# Fitting a nanobody to a charged and greasy surface of Rpo11

How can one binder cover exposed hydrophobic side chains while satisfying the charges around them? That is the problem posed by this site on Rpo11, a DNA-directed RNA polymerase subunit from unclassified Euryarchaeota. Valines and leucines from strands and a helix lie among lysines and aspartates, which are costly to bury without polar partners.

Target sequence: MPVKVLQQDKTELRVRFIGESHTSLQVLRERLNSDKGVDYANYFPGHPDLDEPEFFIRTNKGVDPAKLLKKLLSDIQGDYTALKI

Starting nanobody: EVQLVESGGGLVEAGGSLRLSCVASGLTLDDILMAWFRQVPGQEREFVSHILDFLDYIYYADSVKGRFTISRDNAKNAMYLQMNELKPDDTAVYYCAADDDPDNTYVGPESFNFWGQGTQVTVSS

Predicted structure:
């Protein structure tokens, strides 16, 4: 999954997803919003003709936003694999 | 058996450079969180830098940003810390650490389950 890091800090991460469907990004949005390690997450669709979508993630103290994102994406992939037989 | 072994420490004058190495056995370093910590006797371990292959993600403590560079070589199962512009305040024992749990999203000394024995870095004025 192509992802570009735009900003990073100890508890904050802004990323741009390249070539991803809105369906996949909505699943990620829902997982971020329900994760107990996330203080705040927001989705930026950007200008429809010019920009690709971005996520901002702020984690609670002690939670690494890159590790959290990696875990959530892996969980999403695992769920799809388990449903495809 | 997992082992992390640091090397490359020593005595250097202020303004000088050192390169630390951390080589792993019993654990493959690719795609796990690796970090450098340092400790002065009587103080808690201080975060220095961490690296994760995911997103080419690298983070530095403010005190070392711009002077230190973390890297890894997965073919050699190794992580490195290039330390430039060293200051007496950089004097410490430097530890490499690894967190191989894909479900762990926390960072901090208690989050890492594998540690090296440390290598002494001494910066003279």
């Amino acid at each position: 999954m192509p992802v570009k890091v735009l900003q990073q800090d100890k508890t904050e991460l802004r990323v741009r997803f390249i070539g991803e469907s809105h369906t996949s990004l909505q699943v990620l949005r829902e997982r971020l919003n329900s994760d107990k390690g996330v203080d705040y997450a927001n989705y930026f669709p950007g200008h429809p003709d010019l920009d690709e979508p971005e996520f901002f993630i702020r984690t609670n103290k002690g939670v690494d936003p890159a590790k959290l994102l990696k875990k959530l994406l892996s969980d999403i992939q695992g769920d799809y694999t388990a449903l495809k037989i | 058996e997992v082992q992390l072994v640091e090397s490359g420490g020593g005595l250097v004058e202020a303004g000088g450079s050192l390169r630390l190495s951390c080589v792993a056995s019993g654990l493959t370093l690719d795609d796990i969180l690796m970090a450098w910590f340092r400790q002065v006797p009587g103080q808690e371990r201080e975060f220095v830098s961490h690296i994760l292959d995911f997103l080419d993600y690298i983070y530095y403590a403010d005190s070392v940003k711009g002077r230190f560079t973390i890297s890894r070589d997965n073919a050699k199962n190794a992580m490195y810390l290039q330390m430039n512009e060293l200051k007496p305040d950089d004097t410490a024992v430097y530890y490499c650490a690894a967190d191989d749990d894909p479900d762990n999203t926390y960072v901090g000394p208690e989050s890492f389950n594998f540690w090296g024995q440390g290598t002494q870095v001494t910066v003279s004025s």

All structures and effects here are computed predictions, and none has been confirmed by experiment. Numbering is sequential along each chain and follows no antibody scheme. Every replacement is in the binder, and each trial is built on and compared with the incumbent, the best design so far.

## Trial 1: L55I/Y59W/D99E/Y106R

In CDR2, L55 rests on target V3 and V5, while Y59 hydrogen-bonds to target D9 and lies against K10. In CDR3, D99 forms a salt bridge with target K67, and Y106 touches target V63.

The combination is predicted to bind worse. No reliable complex emerges, so the cause cannot be traced to any one replacement.

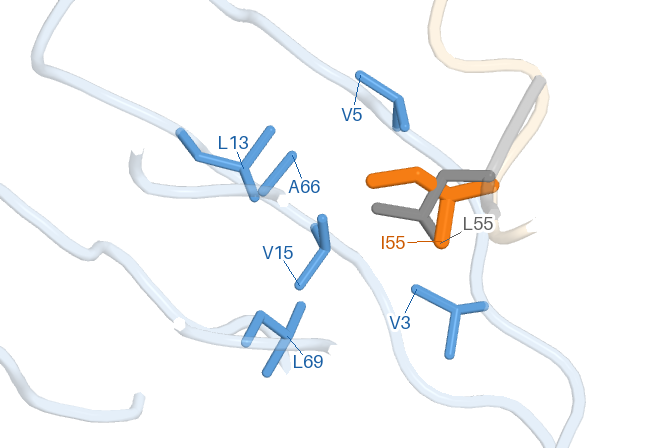
L55I near target V3, V5 and L13, with the old side chain gray, the new one orange and target residues blue. These views use one predicted model apiece and draw its polar contacts as dashes; the description keeps to bonds found in a majority of the models.

## Trial 2: D31E/L55P

D31, in CDR1, holds target K70 through a salt bridge and a backbone hydrogen bond. L55 covers target V3 and V5.

This pair is expected to hurt greatly, and its placement is uncertain. Proline may distort CDR2, though the longer acid could also contribute.

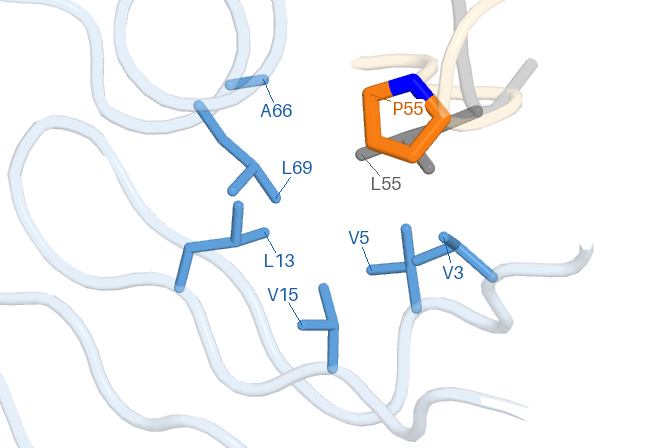
L55P beside target V3, V5, L13 and V15.

## Trial 3: L52A/L55F/Y59T/T105I

L52 grazes target K67 and K70, L55 meets the two valines, and Y59 engages target D9 and K10. T105 touches target L68 and K71 and makes a backbone-to-backbone hydrogen bond with D64.

The set is predicted to be deleterious. I105 adds target V63, but A52 and T59 contribute little. F55 reaches target L69 and L73 just as binder F54 loses them, suggesting that the new ring displaces its neighbor.

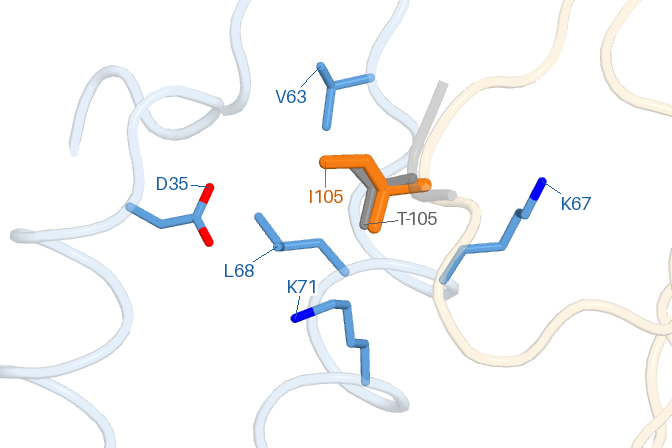
T105I among target V63, K67, L68 and K71.

## Trial 4: Y57S

Y57, in CDR2, lies against target Q8, D64 and A66 and hydrogen-bonds to D64.

Serine is expected to help, and this design becomes the incumbent. S57 hydrogen-bonds to target Q8, binder L52 settles against target A66 and K67, and L55 reaches target L13. The D31 salt bridge and the backbone bond from binder I58 to target Q8 disappear. Removing the ring probably lets CDR2 seat its hydrophobic side chains more closely.

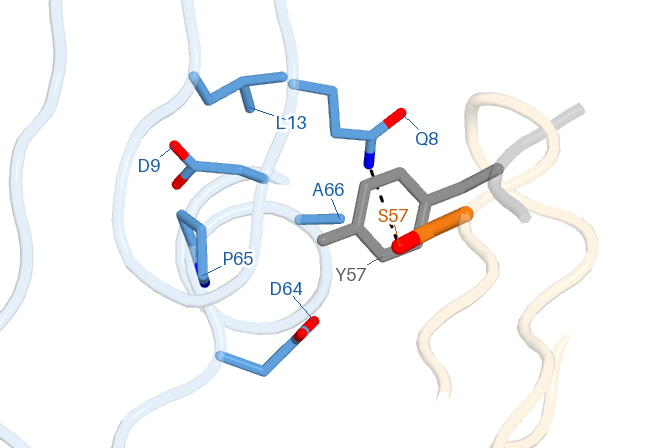
Y57S near target Q8, D64 and A66.

## Trial 5: L33W/H50N/S57N/V107H

L33 touches target K67, H50 brushes target D64, and S57 bonds to target Q8. V107 lies against target D64 and pairs its backbone with that of G62.

The variant is predicted to bind far worse and has no dependable docking. Larger side chains at 33, 57 and 107 may crowd the interface.

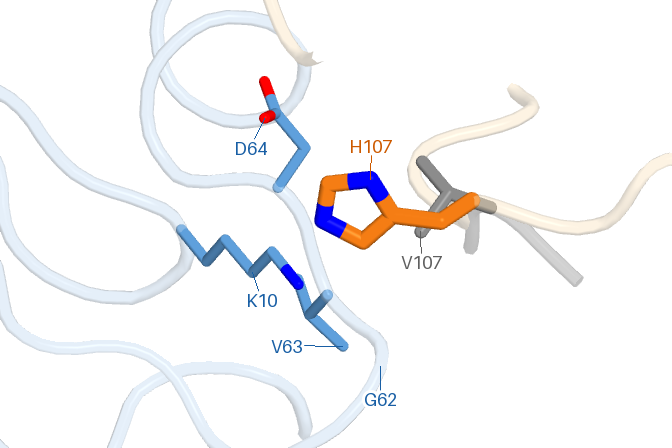
V107H beside target G62, V63 and D64.

## Trial 6: S57G/Y106M

S57 hydrogen-bonds to target Q8, and Y106 covers target G62 and V63.

Together these are predicted to be very harmful. M106 keeps the same partners and the D31 salt bridge returns, but G57 makes only faint contact and binder L55 loses target L13 and A66. Glycine may loosen CDR2, although methionine's share is unknown.

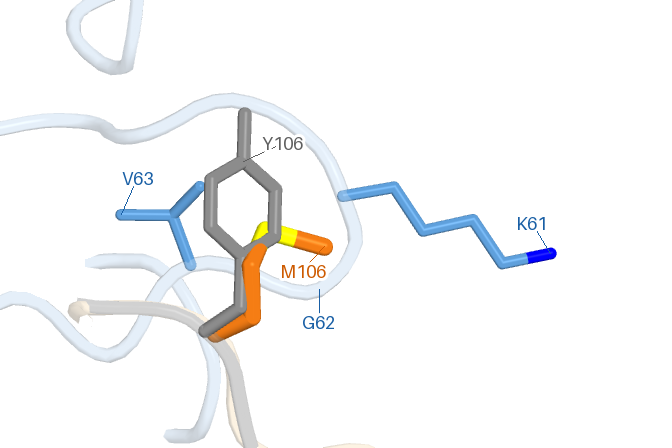
Y106M beside target K61, G62 and V63.

## Trial 7: L52G/D99S/Y106F/V107W

L52 contacts target A66 and K67, and D99 pairs with that lysine. Y106 and V107 line the target loop from G62 to D64.

Predicted binding is much worse, with no trustworthy complex to inspect. Lost packing at 52 and added bulk at 107 are both plausible causes.

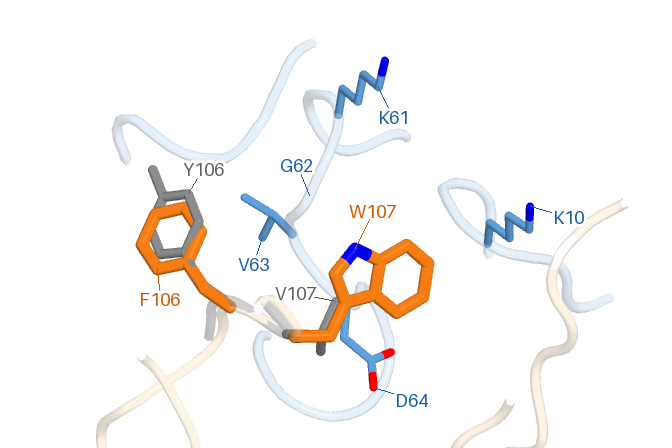
V107W and Y106F along target G62, V63 and D64.

## Trial 8: H50K/Y106I

H50 only skims target D64, while Y106 sits over target G62 and V63.

These replacements are expected to hurt. K50 gains a salt bridge to target D64 and D31 regains its own, but I106 retains only target V63 and binder L55 loses target A66. The ion pairs apparently fail to repay the lost packing, perhaps because water competes for exposed charges.

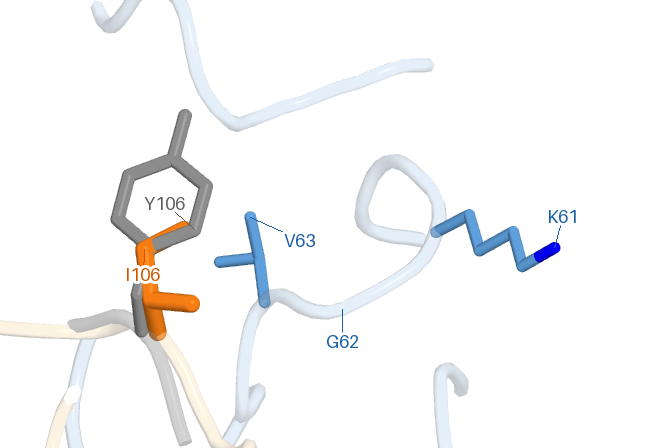
Y106I near target K61, G62 and V63.

## Trial 9: D31N/I32A/P102M/D103L

D31 makes a backbone hydrogen bond to target K70, which I32 grazes. P102 brushes target K71, and D103 sits near the like charge of target D75.

The group is predicted to be harmful. M102 reaches target K67 and L103 meets K71, with the repulsion gone. However, binder residues 31 to 33 lose their contacts, while D30 takes over the bond to K70. Disturbing CDR1 may outweigh any gain in CDR3.

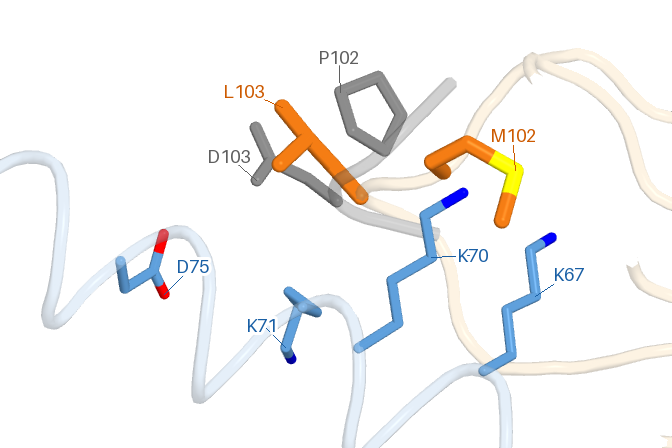
P102M and D103L near target K67, K71 and D75.

## Trial 10: L29I/T105Y

L29, in CDR1, has no persistent target contact. T105 touches target L68 and shares a backbone hydrogen bond with D64.

The pair is predicted to be beneficial, and both replacements enter the incumbent. Y105 keeps the backbone bond, spreads across target V63, K67, L68 and K71, and hydrogen-bonds to D35 and the backbone of G37. Its ring suits the nonpolar side chains and lysine stems, while its hydroxyl can serve the polar rim. Since I29 stays off the interface, tyrosine is the likelier cause, though it is not tested alone.

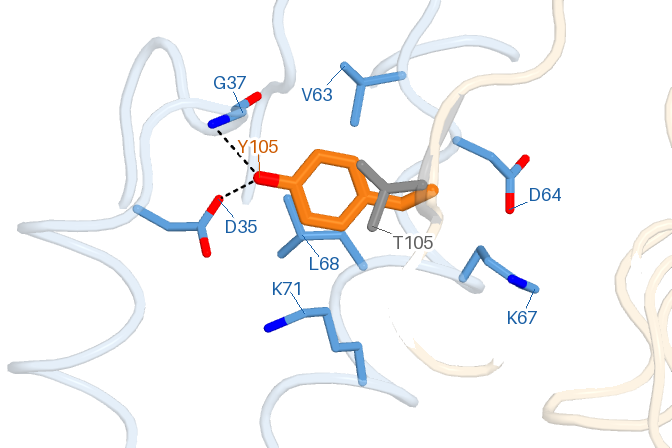
T105Y among target D35, G37, V63, K67, L68 and K71.

## Trial 11: F54L/L55T/D101L/Y106L

F54 lies along target A66, L69, K70 and L73, and L55 covers target V3, V5, L13 and A66. D101 makes a backbone hydrogen bond with target K67, and Y106 touches target V63.

A large loss of binding is predicted, and the binder finds no convincing position. Shrinking both hydrophobic CDR2 residues could leave the target's greasy patch poorly covered.

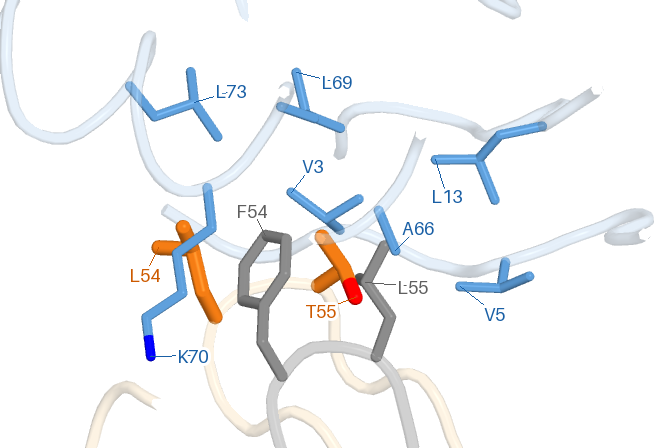
L55T and F54L facing target V3, V5, L13, L69 and L73.

## Trial 12: P102A/D103I

P102 lightly contacts target K67 and K71. D103 rests against K71, close to target D75.

This change is expected to hurt severely. Both new residues merely graze target K71, and binder L33 loses target K67. Removing the acid is evidently not enough, and these modest contact changes do not explain so large a drop.

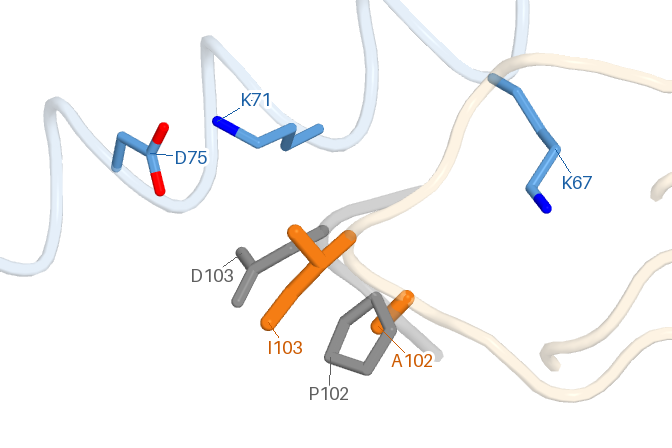
D103I and P102A near target K67, K71 and D75.

## Trial 13: L33M/D99N/P102Y/D103R

L33 touches target K67, and D99 forms a salt bridge with it. P102 skims the helix, while D103 touches target K71 near D75.

The variant is predicted to bind better, so all four replacements join the incumbent. Y102 lies against target K71 and S74 and hydrogen-bonds to D75. R103 keeps K71 without the acid's repulsion, and M33 adds target D64. Binder S57 switches its bond from target Q8 to D64. A better match around D75 may outweigh losing the salt bridge at 99 and F54's contact with target L73, but the contributions cannot be separated.

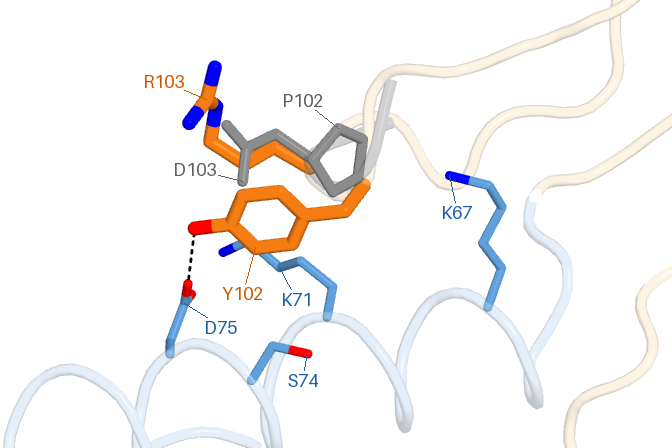
P102Y and D103R beside target K71, S74 and D75.

## Trial 14: R103D/Y105T

R103 contacts target K71, and Y105 spans from the helix to target D35 and G37. Both return to their starting identities.

The reversal is predicted to be deleterious. D103 again approaches target D75, and T105 keeps its backbone bond and helix contacts but loses target D35, G37 and V63. Repulsion, reduced coverage or both could account for this.

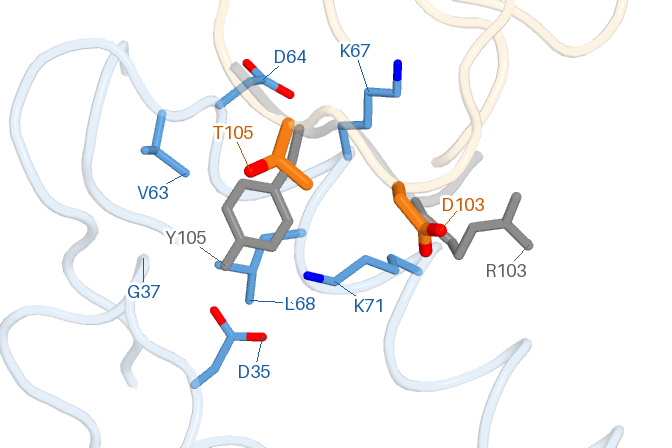
Y105T and R103D near target D35, G37, K71 and D75.

## Trial 15: L55P/D101N

L55 covers its hydrophobic patch and now also makes a backbone hydrogen bond with target Q8. D101 has a backbone bond to target K67.

The pair is predicted to be strongly deleterious, with no reliable binding geometry. Proline, shared with trial 2, is the natural suspect because it restricts the backbone and lacks leucine's reach.

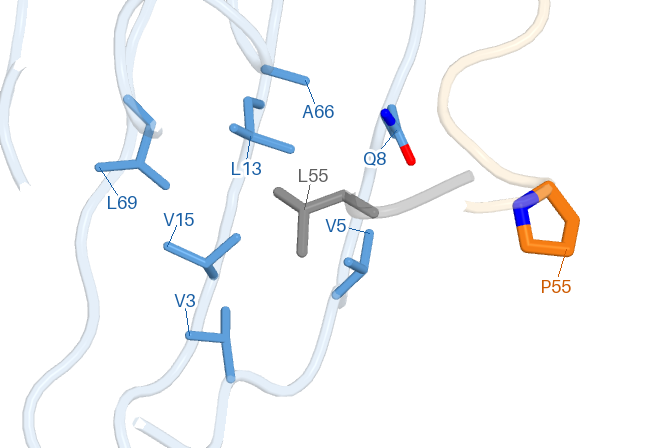
L55P laid onto the earlier design's pose, near target V3, V5, Q8 and L13.

## Trial 16: Y105V/Y106S

Y105 bridges the target helix and the loop bearing D35 and G37, while Y106 touches target V63.

Predicted binding is worse. V105 preserves the backbone bond and nonpolar contacts but loses target D35 and G37, and S106 only brushes target G62. The smaller side chains probably leave too much surface uncovered.

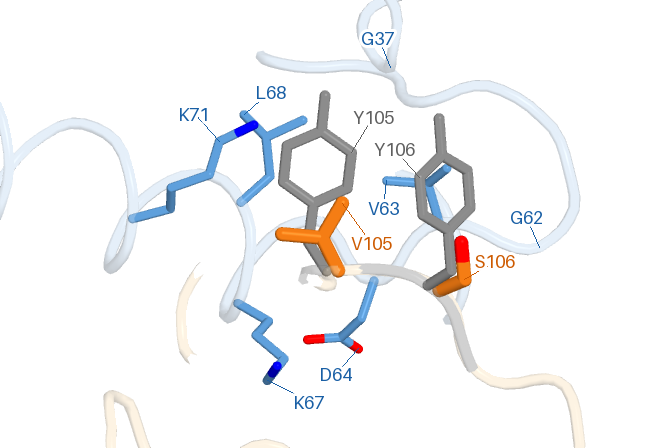
Y105V and Y106S near target G37, G62, V63 and L68.

## What the predictions favor

The best design comes from trial 13. It carries L29I/L33M/Y57S/D99N/P102Y/D103R/T105Y and is predicted to bind far better than the start, with a confidently modelled interface.

Final nanobody: EVQLVESGGGLVEAGGSLRLSCVASGLTIDDIMMAWFRQVPGQEREFVSHILDFLDSIYYADSVKGRFTISRDNAKNAMYLQMNELKPDDTAVYYCAANDDYRNYYVGPESFNFWGQGTQVTVSS

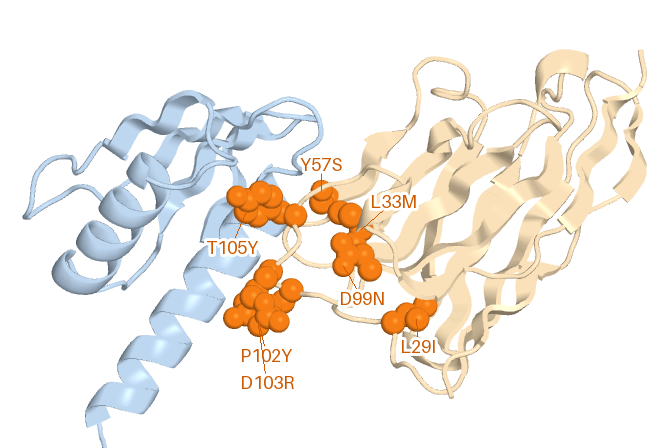
The final complex, with the target pale blue, the binder pale orange and side chains that differ from the start as orange spheres.

In CDR2, the predictions favor hydrophobic L52, F54 and L55 against the target patch around V3, V5, L13, A66 and L69. Position 57 suits a small polar residue, and Y57S is the only replacement tested alone. Binder H50 and Y59 supply hydrogen bonds to target D64 and D9.

In CDR3, they favor tyrosines that combine packing with hydrogen bonding: Y105 toward target D35 and G37, and Y102 toward target D75, with arginine beside it at 103. Backbone bonds from binder 105 and 107 anchor the loop to target D64 and G62.

Every variant that replaces binder L55 or Y106 fares worse, though always alongside other changes, so keeping both is prudent. The predictions also argue against proline at 55, glycine in CDR2, plain aliphatic residues at 102 and 103, and trading close packing for extra salt bridges.